# Designing a nanobody against a putative effector protein from Ceratobasidium

Target sequence: MKSFALALTTALTIFQLSFAAPAPVVNIRDCPSIPSTADPAIRDQVYRITQSRGVTAKVLLATFETAWIESHVNNLPCGDQDSIGVFQQRPSQGWGSYDQIMNVDYSTNKVCH

Starting nanobody, numbered sequentially along the chain: QVQLVESGGGSAQPGGSLRLSCAVSGSISSIRSVGWFRQAPGKQRELVARIYTVGNWTNYADSVKGRFTISRDNGWNTVYLQSNSLKPEDSAVYYCNVLEYYPGSTELYEYWGQGTQVTVSS

Folding the sequences together gives this model.
């Protein structure tokens, strides 16, 4: 309550609602440098998940191109704005929560759509 | 509420070492990262080191790489900054920082400690 100090307020917005205002998404400026090589375990996991979905060769290639461009195929803990993970997906853009996106099975399934 | 209490600051000679500790307590859902920041008079607060819970990724400011090491206990109750080969330019107030998340939520919360002074003789 207090920490949620929810100054919420109900219909204020009435247009307003009665839940805590969310804290702003934190921009982590000093993210770790992207490694120069792929993480073999992440690479194998992305491949396995993509294959299990029966995608075309074009989709498989696009998935790995995205992973390389975004993270060099490493499960990064941050990125530009709220981007995270192998594919630098953003929770604020509807890709999922932090814990979901950092799960490579989840994030790979999301990007193959 | 999350509370962060830093300790281990003090005075050191150039080339000396200090070990800073950040005790993390209170009602916390899940930690995304714990970091150490510092601020010298007249300068902006800057990251020194950060450690993430997923993958144990670490990040260090270039100015401290090879000299400082961030670590934590198994339960994330205490996070440490081992500061070796200290230089006068390391003199600053050092702050602990926690990023908290709630599983299934897109929201992050940030907490700061009150700081501990590190002074390295010139």
């Amino acid at each position: 309550m207090k920490s949620f100090a929810l100054a919420l307020t109900t219909a204020l917005t009435i247009f307003q609602l009665s839940f805590a205002a969310p804290a702003p998404v934190v921009n982590i400026r000093d993210c770790p440098s992207i490694p120069s090589t792929a993480d073999p375990a992440i690479r194998d996991q992305v491949y396995r998940i993509t294959q299990s979905r029966g995608v075309t060769a074009k989709v498989l290639l696009a998935t790995f191109e995205t992973a390389w461009i975004e993270s060099h195929v490493n499960n990064l803990p941050c990125g530009d704005q709220d981007s995270i993970g192998v594919f630098q997906q953003r929770p604020s853009q509807g890709w999922g929560s932090y814990d979901q996106i950092m799960n490579v099975d989840y994030s790979t399934n999301k990007v193959c759509h | 509420q999350v509370q962060l209490v830093e300790s281990g600051g003090g005075s050191a000679q150039p080339g000396g070492s200090l070990r800073l500790s950040c005790a993390v307590s209170g009602s916390i859902s899940s930690i995304r990262s714990v970091g150490w920041f510092r601020q010298a008079p007249g300068k902006q607060r800057e990251l020194v080191a950060r450690i993430y819970t997923v993958g144990n990724w670490t990040n260090y400011a270039d100015s401290v790489k090879g000299r400082f090491t961030i670590s934590r206990d198994n339960g994330w109750n205490t996070v440490y900054l081992q500061s070796n080969s200290l230089k006068p330019e390391d003199s600053a107030v050092y702050y602990c920082n926690v990023l908290e998340y709630y599983p299934g939520s897109t929201e992050l919360y940030e907490y700061w400690g009150q700081g501990t002074q590190v002074t390295v003789s010139s």

Every structure and binding outcome here is a prediction from a modelled interface, not a measurement.

## W57Y

Does the W57Y mutant enhance predicted binding to the target?

Result: No, it sharply reduces predicted binding. In the binder's CDR2, W57 lies against target loop residues P32, P35, N74, L76 and P77 and hydrogen-bonds to the N75 backbone. Tyrosine keeps only P77, and the pose shifts, bringing binder Y111 against target P22. The smaller ring probably cannot span this patch.

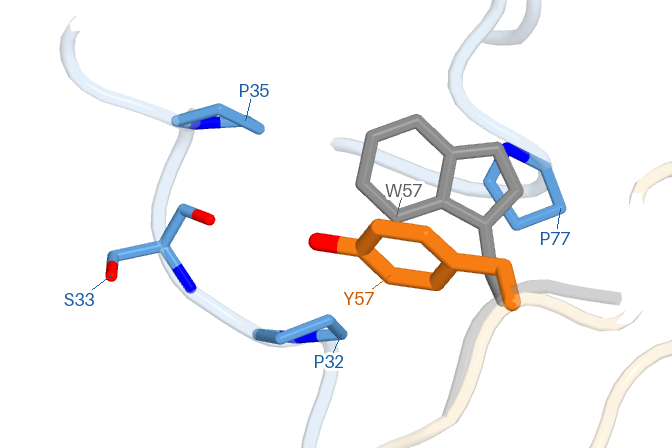
W57Y near target P32, S33, P35 and P77, with the old binder overlaid on the new pose, the old side chain gray, the new one orange and target residues blue. The close-ups each come from a single predicted structure, whose polar contacts are dashed; some don't hold up in repeat predictions, and the text doesn't count them.

## G104E

How does G104E alter the way the binder recognises the target?

Result: Predicted recognition worsens. The backbone of G104, in CDR3, hydrogen-bonds to target D99, whereas glutamate makes no lasting contact, perhaps because the two acids repel. The pose shifts, and new contacts from binder L108 and E110 around target V25 and I28 do not compensate.

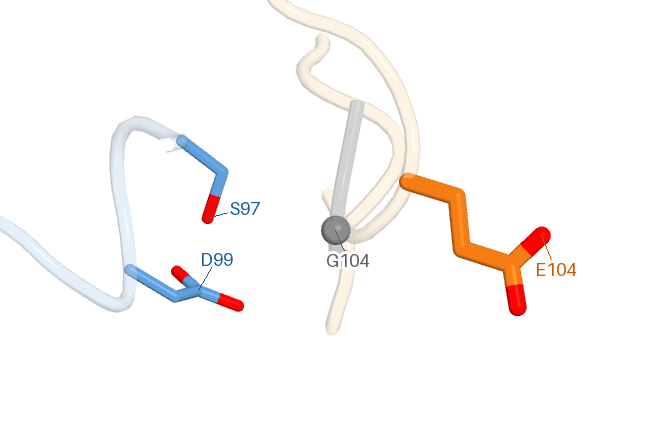
G104E with target S97 and D99.

## E107I

After the E107I mutation, does binding go down, go up or stay level?

Result: It is predicted to go down. E107 in CDR3 has no steady partner, and isoleucine only grazes target P24, while binder Y52 gains contact with target C78. These contacts do not explain the decline.

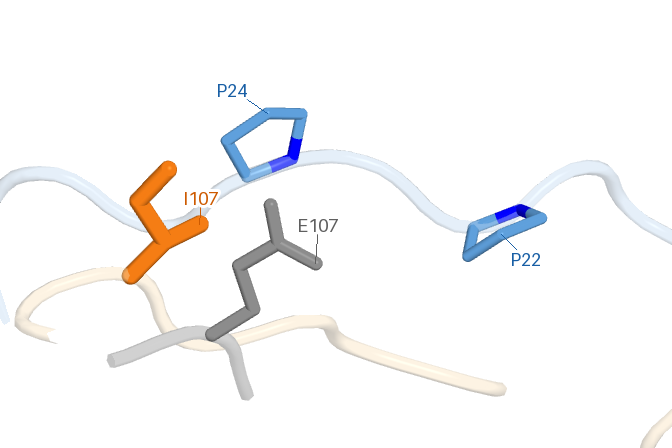
E107I with target P22 and P24.

## R32K

Is R32K expected to strengthen, weaken or preserve binding?

Result: It weakens binding greatly, by this estimate. R32 in CDR1 rests on target Y98 and hydrogen-bonds to the target's P77 backbone. Lysine keeps only Y98, the pose shifts, and binder Y101 and G104 lose target D99. Though still positive, lysine apparently lacks the reach or shape to link both sites.

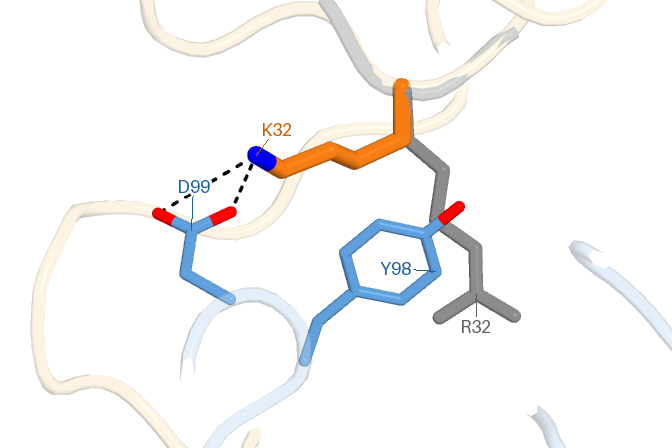
R32K near target Y98 and D99, with the old binder overlaid on the new pose.

## R32Y

What is the verdict on R32Y for binding the target?

Result: Favourable; predicted binding goes up, and this mutant becomes the current lead. Tyrosine keeps arginine's P77 hydrogen bond and Y98 contact and adds target I28. Binder Y52 also reaches I28, E107 meets target P24, and S105 forms a backbone hydrogen bond with Y98, though binder Y101 leaves Y98. A ring tipped with a hydroxyl seems to suit this largely nonpolar site.

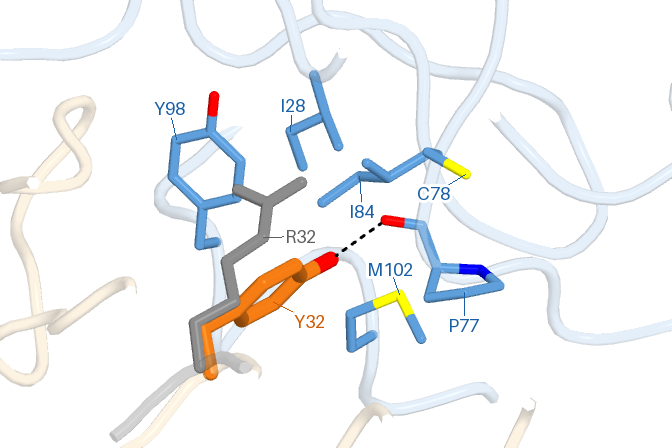
R32Y with target I28, P77, C78, I84, Y98 and M102.

## Y32N

Does Y32N enhance binding over the current lead?

Result: No, predicted binding falls steeply. Asparagine holds none of tyrosine's contacts with target I28, P77 and Y98, probably because it is too short. The loss spreads to CDR2, where Y52 leaves target I28 and P32, and W57 leaves target N74.

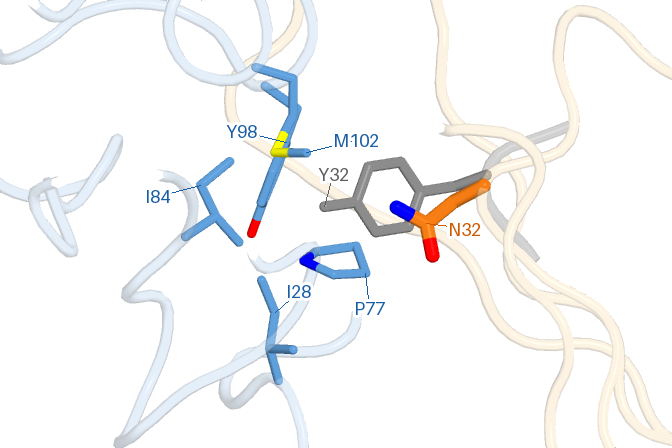
Y32N with target I28, P77, I84, Y98 and M102.

## P103R

How does P103R change recognition of the target?

Result: Predicted recognition is essentially unchanged, so proline stays. Both proline and arginine at this CDR3 position merely brush target D99. Placing a positive charge near an acid does not guarantee a salt bridge.

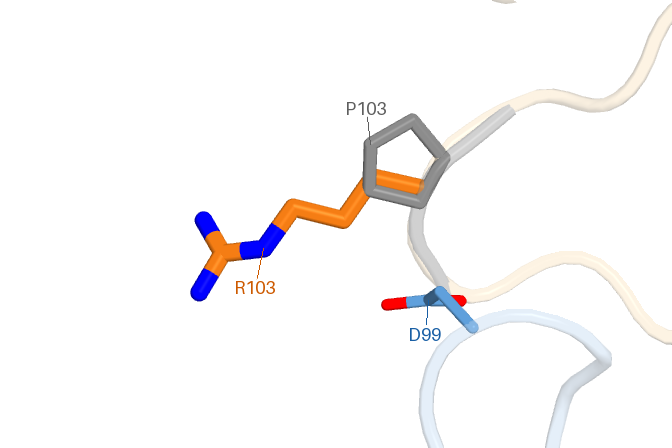
P103R with target D99.

## E110F

Which way does binding move after the E110F mutation?

Result: It is predicted to go far down. E110 in CDR3 lies against target V25. Phenylalanine might seem a natural partner for valine, but the mutant cannot be placed on the target with confidence, so the cause is unclear.

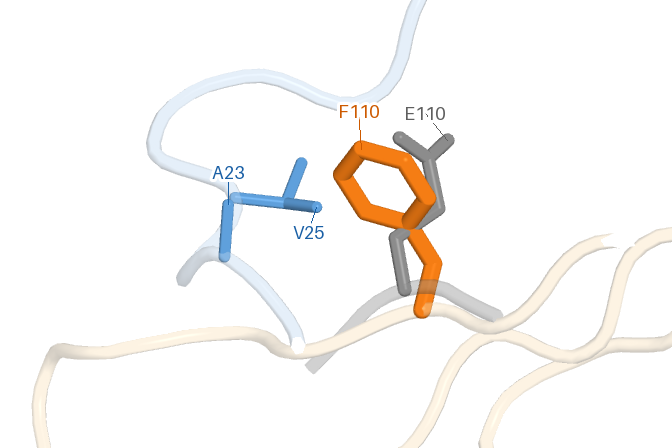
E110F near target A23 and V25, with the mutant overlaid on the earlier design's pose.

## W57H

What is the best estimate of how W57H affects binding?

Result: It weakens binding greatly, by this estimate. Histidine keeps tryptophan's hydrogen bond to target N75 and its contact with P77, but gives up packing against P35, N74, N75 and L76. Binder Y52 also loses target I28, and a new salt bridge from binder R50 to target D30 cannot make up the difference. As with tyrosine, the smaller ring seems to cover too little.

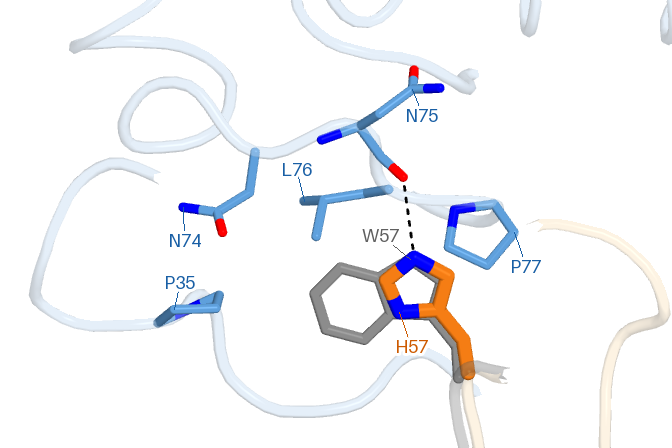
W57H with target P35, N74, N75, L76 and P77.

## Y52V

How does Y52V rate for binding the target?

Result: Very unfavourable; predicted binding drops sharply. Y52 in CDR2 sits against target I28, P32 and P77, while the valine mutant has no reliable pose. Aromatic rings pack well against prolines, and valine is plausibly too small to do that job.

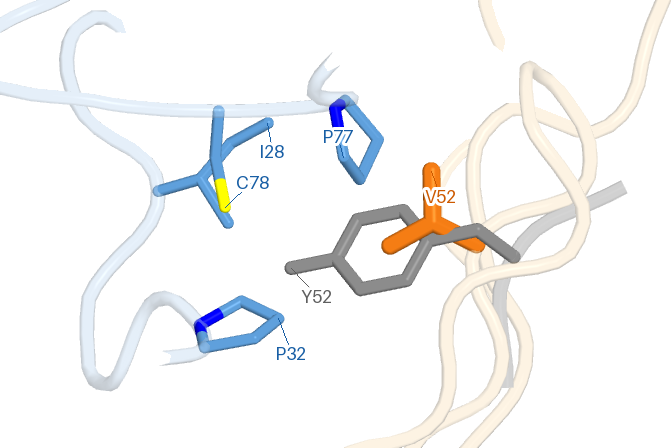
Y52V near target I28, P32, P77 and C78, with the mutant overlaid on the earlier design's pose.

## G104R

Does the G104R mutant enhance binding?

Result: No, predicted binding is about the same, and glycine stays. Arginine keeps the backbone hydrogen bond to target D99, adds a salt bridge to it and touches target Q100. The cost of desolvating and ordering a flexible, charged side chain may cancel these gains.

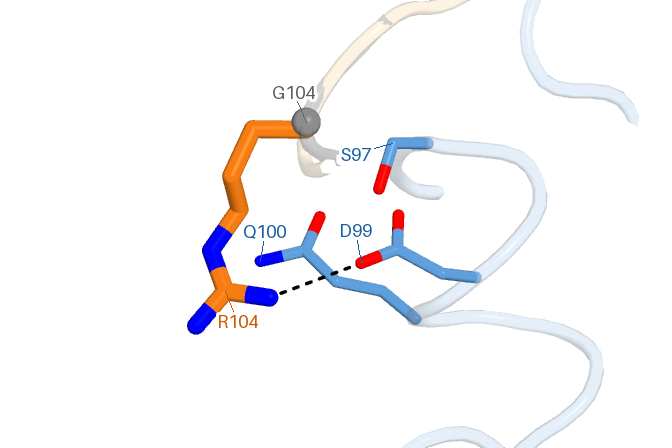
G104R with target S97, D99 and Q100.

## Y52W

How does Y52W alter recognition of the target?

Result: Predicted recognition improves, and this mutant, which retains R32Y, becomes the current lead. Tryptophan keeps target P32 and P77 and trades I28 for C78. Binder W57 gains P32 and N59 gains a hydrogen bond to the target's C31 backbone, although binder L99 loses I28. The broader ring appears to fit better between the target loops.

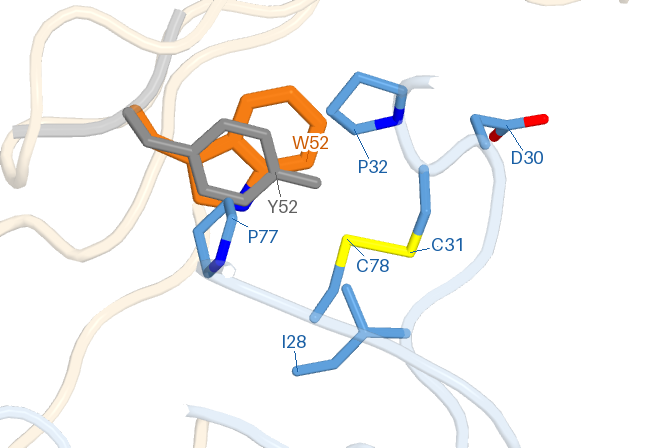
Y52W with target I28, D30, C31, P32, P77 and C78.

## E110Y

After the E110Y mutation, does binding fall, rise or hold?

Result: It is predicted to fall. Tyrosine loses glutamate's contact with target V25 and only skims V26. The pose shifts, and binder N59 loses its hydrogen bond to target C31. Together with E110F, this suggests that a bulky ring fits poorly here.

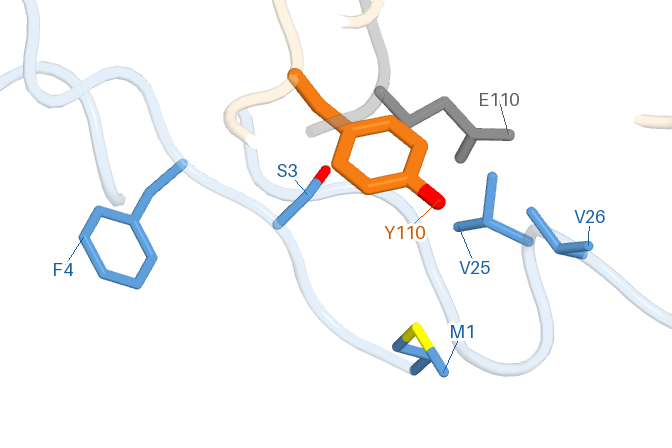
E110Y with target M1, S3, F4, V25 and V26.

## N59P

Would N59P strengthen, weaken or preserve binding?

Result: It weakens binding, by this estimate. N59 in CDR2 hydrogen-bonds to the backbones of target D30 and C31 and lies against C31 and P32. Proline keeps only P32, while binder W52 loses P32 and W57 loses target P35 and N74. Its rigid ring may distort the strand beside those tryptophans.

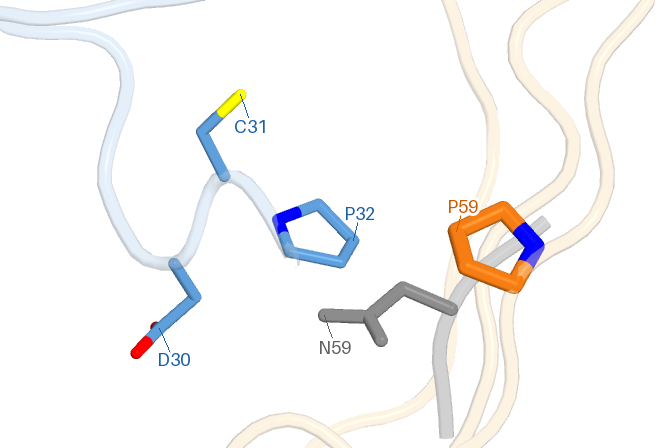
N59P with target D30, C31 and P32.

## G104S

What verdict does G104S earn for binding?

Result: Strongly unfavourable; predicted binding goes far down. Serine loses glycine's backbone hydrogen bond to target D99 and scarcely reaches S97. Neighbouring S105 loses its bond to target Y98, though binder W52 gains target C31. Since arginine is tolerated, size is an unlikely cause; keeping the D99 bond seems to matter more.

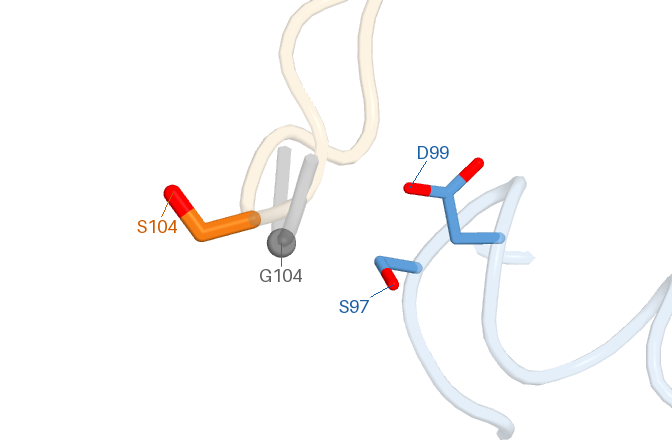
G104S with target S97 and D99.

## V54E

Does V54E enhance binding to the target?

Result: No, predicted binding is essentially unaltered, and valine stays. Both residues at this CDR2 position rest against M102 in a target helix. Glutamate's carbon stem may substitute for valine while its charge stays in water.

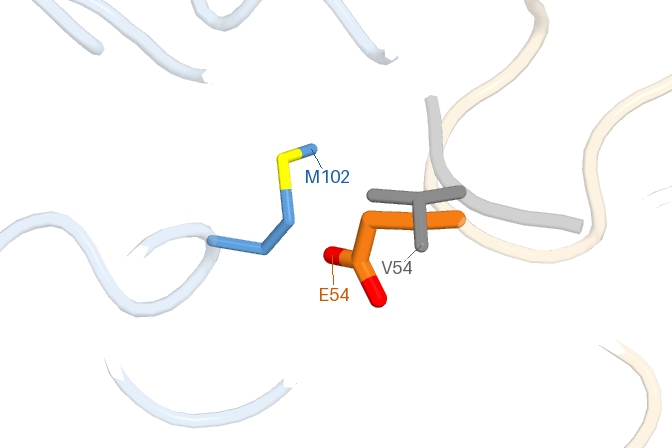
V54E with target M102.

## N59M

What does N59M do to recognition of the target?

Result: Predicted recognition stays about level, so asparagine is kept. Methionine gives up the side-chain hydrogen bonds but lies along target D30, C31 and P32, and binder L99 regains target I28. Nonpolar contact can apparently replace those bonds.

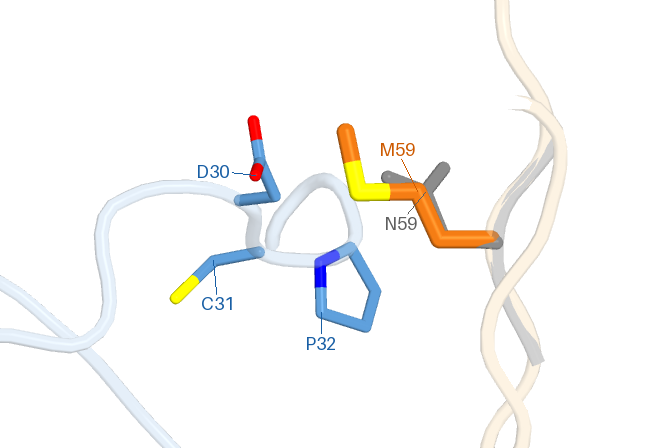
N59M with target D30, C31 and P32.

## S105V

Where does binding go after the S105V mutation?

Result: It is predicted to go down. S105 in CDR3 shares a backbone hydrogen bond with target Y98, whereas valine loses it and only brushes S97 and Y98. Its branched side chain may disfavour the loop shape that the bond requires.

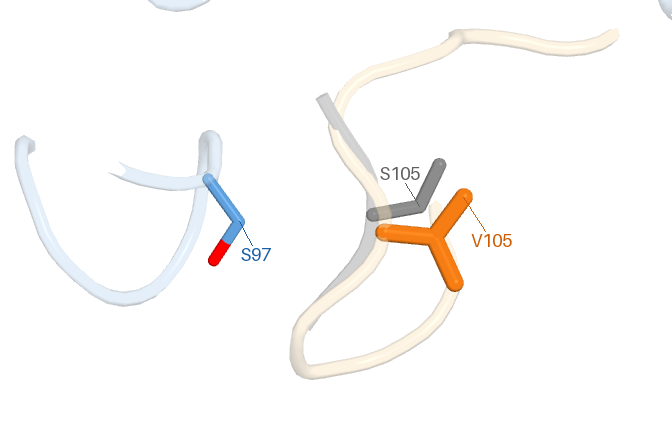
S105V with target S97.

## N59E

Is N59E estimated to strengthen, weaken or preserve binding?

Result: It weakens binding greatly, by this estimate. Glutamate loses asparagine's hydrogen bonds to target D30 and C31, keeping only P32. Binder L47 also leaves D30, and W52 and W57 both leave P32. Repulsion from the acidic D30 is a likely cause.

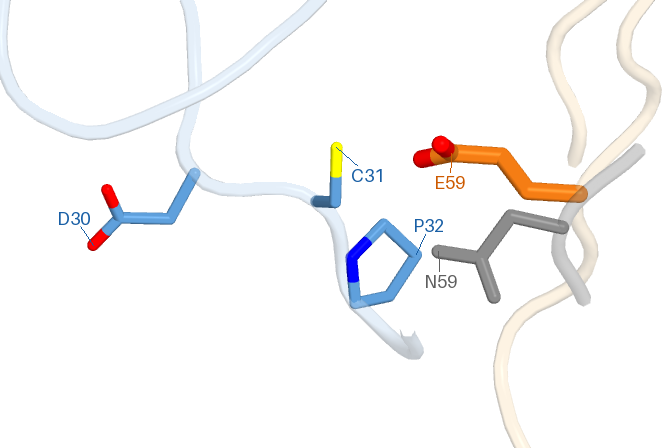
N59E with target D30, C31 and P32.

## What this target wants from a binder

The best design carries R32Y and Y52W and is predicted to bind far better than the starting nanobody, with a confidently modelled interface.

Final sequence: QVQLVESGGGSAQPGGSLRLSCAVSGSISSIYSVGWFRQAPGKQRELVARIWTVGNWTNYADSVKGRFTISRDNGWNTVYLQSNSLKPEDSAVYYCNVLEYYPGSTELYEYWGQGTQVTVSS

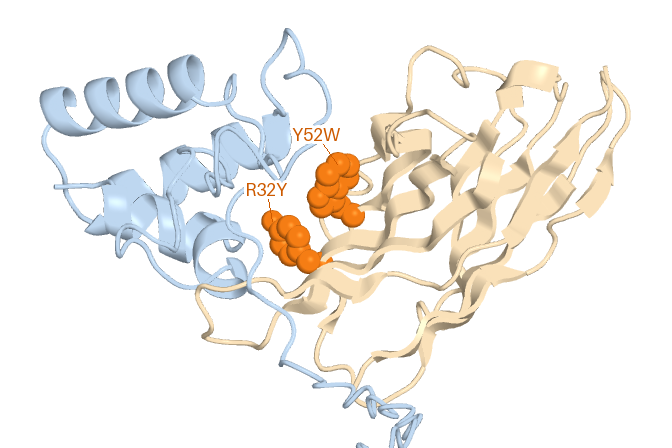
The whole final complex, with the target pale blue, the binder pale orange and the side chains that differ from the start as orange spheres.

The predictions favour large aromatic side chains against the target's proline-rich loops. Binder position 32 does best with tyrosine, which links target P77 and Y98. Positions 52 and 57 do best with tryptophan, together covering target P32, P35 and N74 to C78. Position 59 accepts asparagine or methionine along target D30 to P32.

In CDR3, they favour keeping the backbone hydrogen bonds from G104 to target D99 and from S105 to target Y98, along with E107 and E110 in the stretch that follows target P22 to V25. Arginine at binder 103 or 104 and glutamate at 54 are tolerated without predicted gain.

The predictions argue against smaller residues at binder 52 and 57, lysine or asparagine at 32, and glutamate at 59 or 104, near the target's aspartates. They also disfavour proline at 59, serine at 104, valine at 105, isoleucine at 107 and aromatic rings at 110.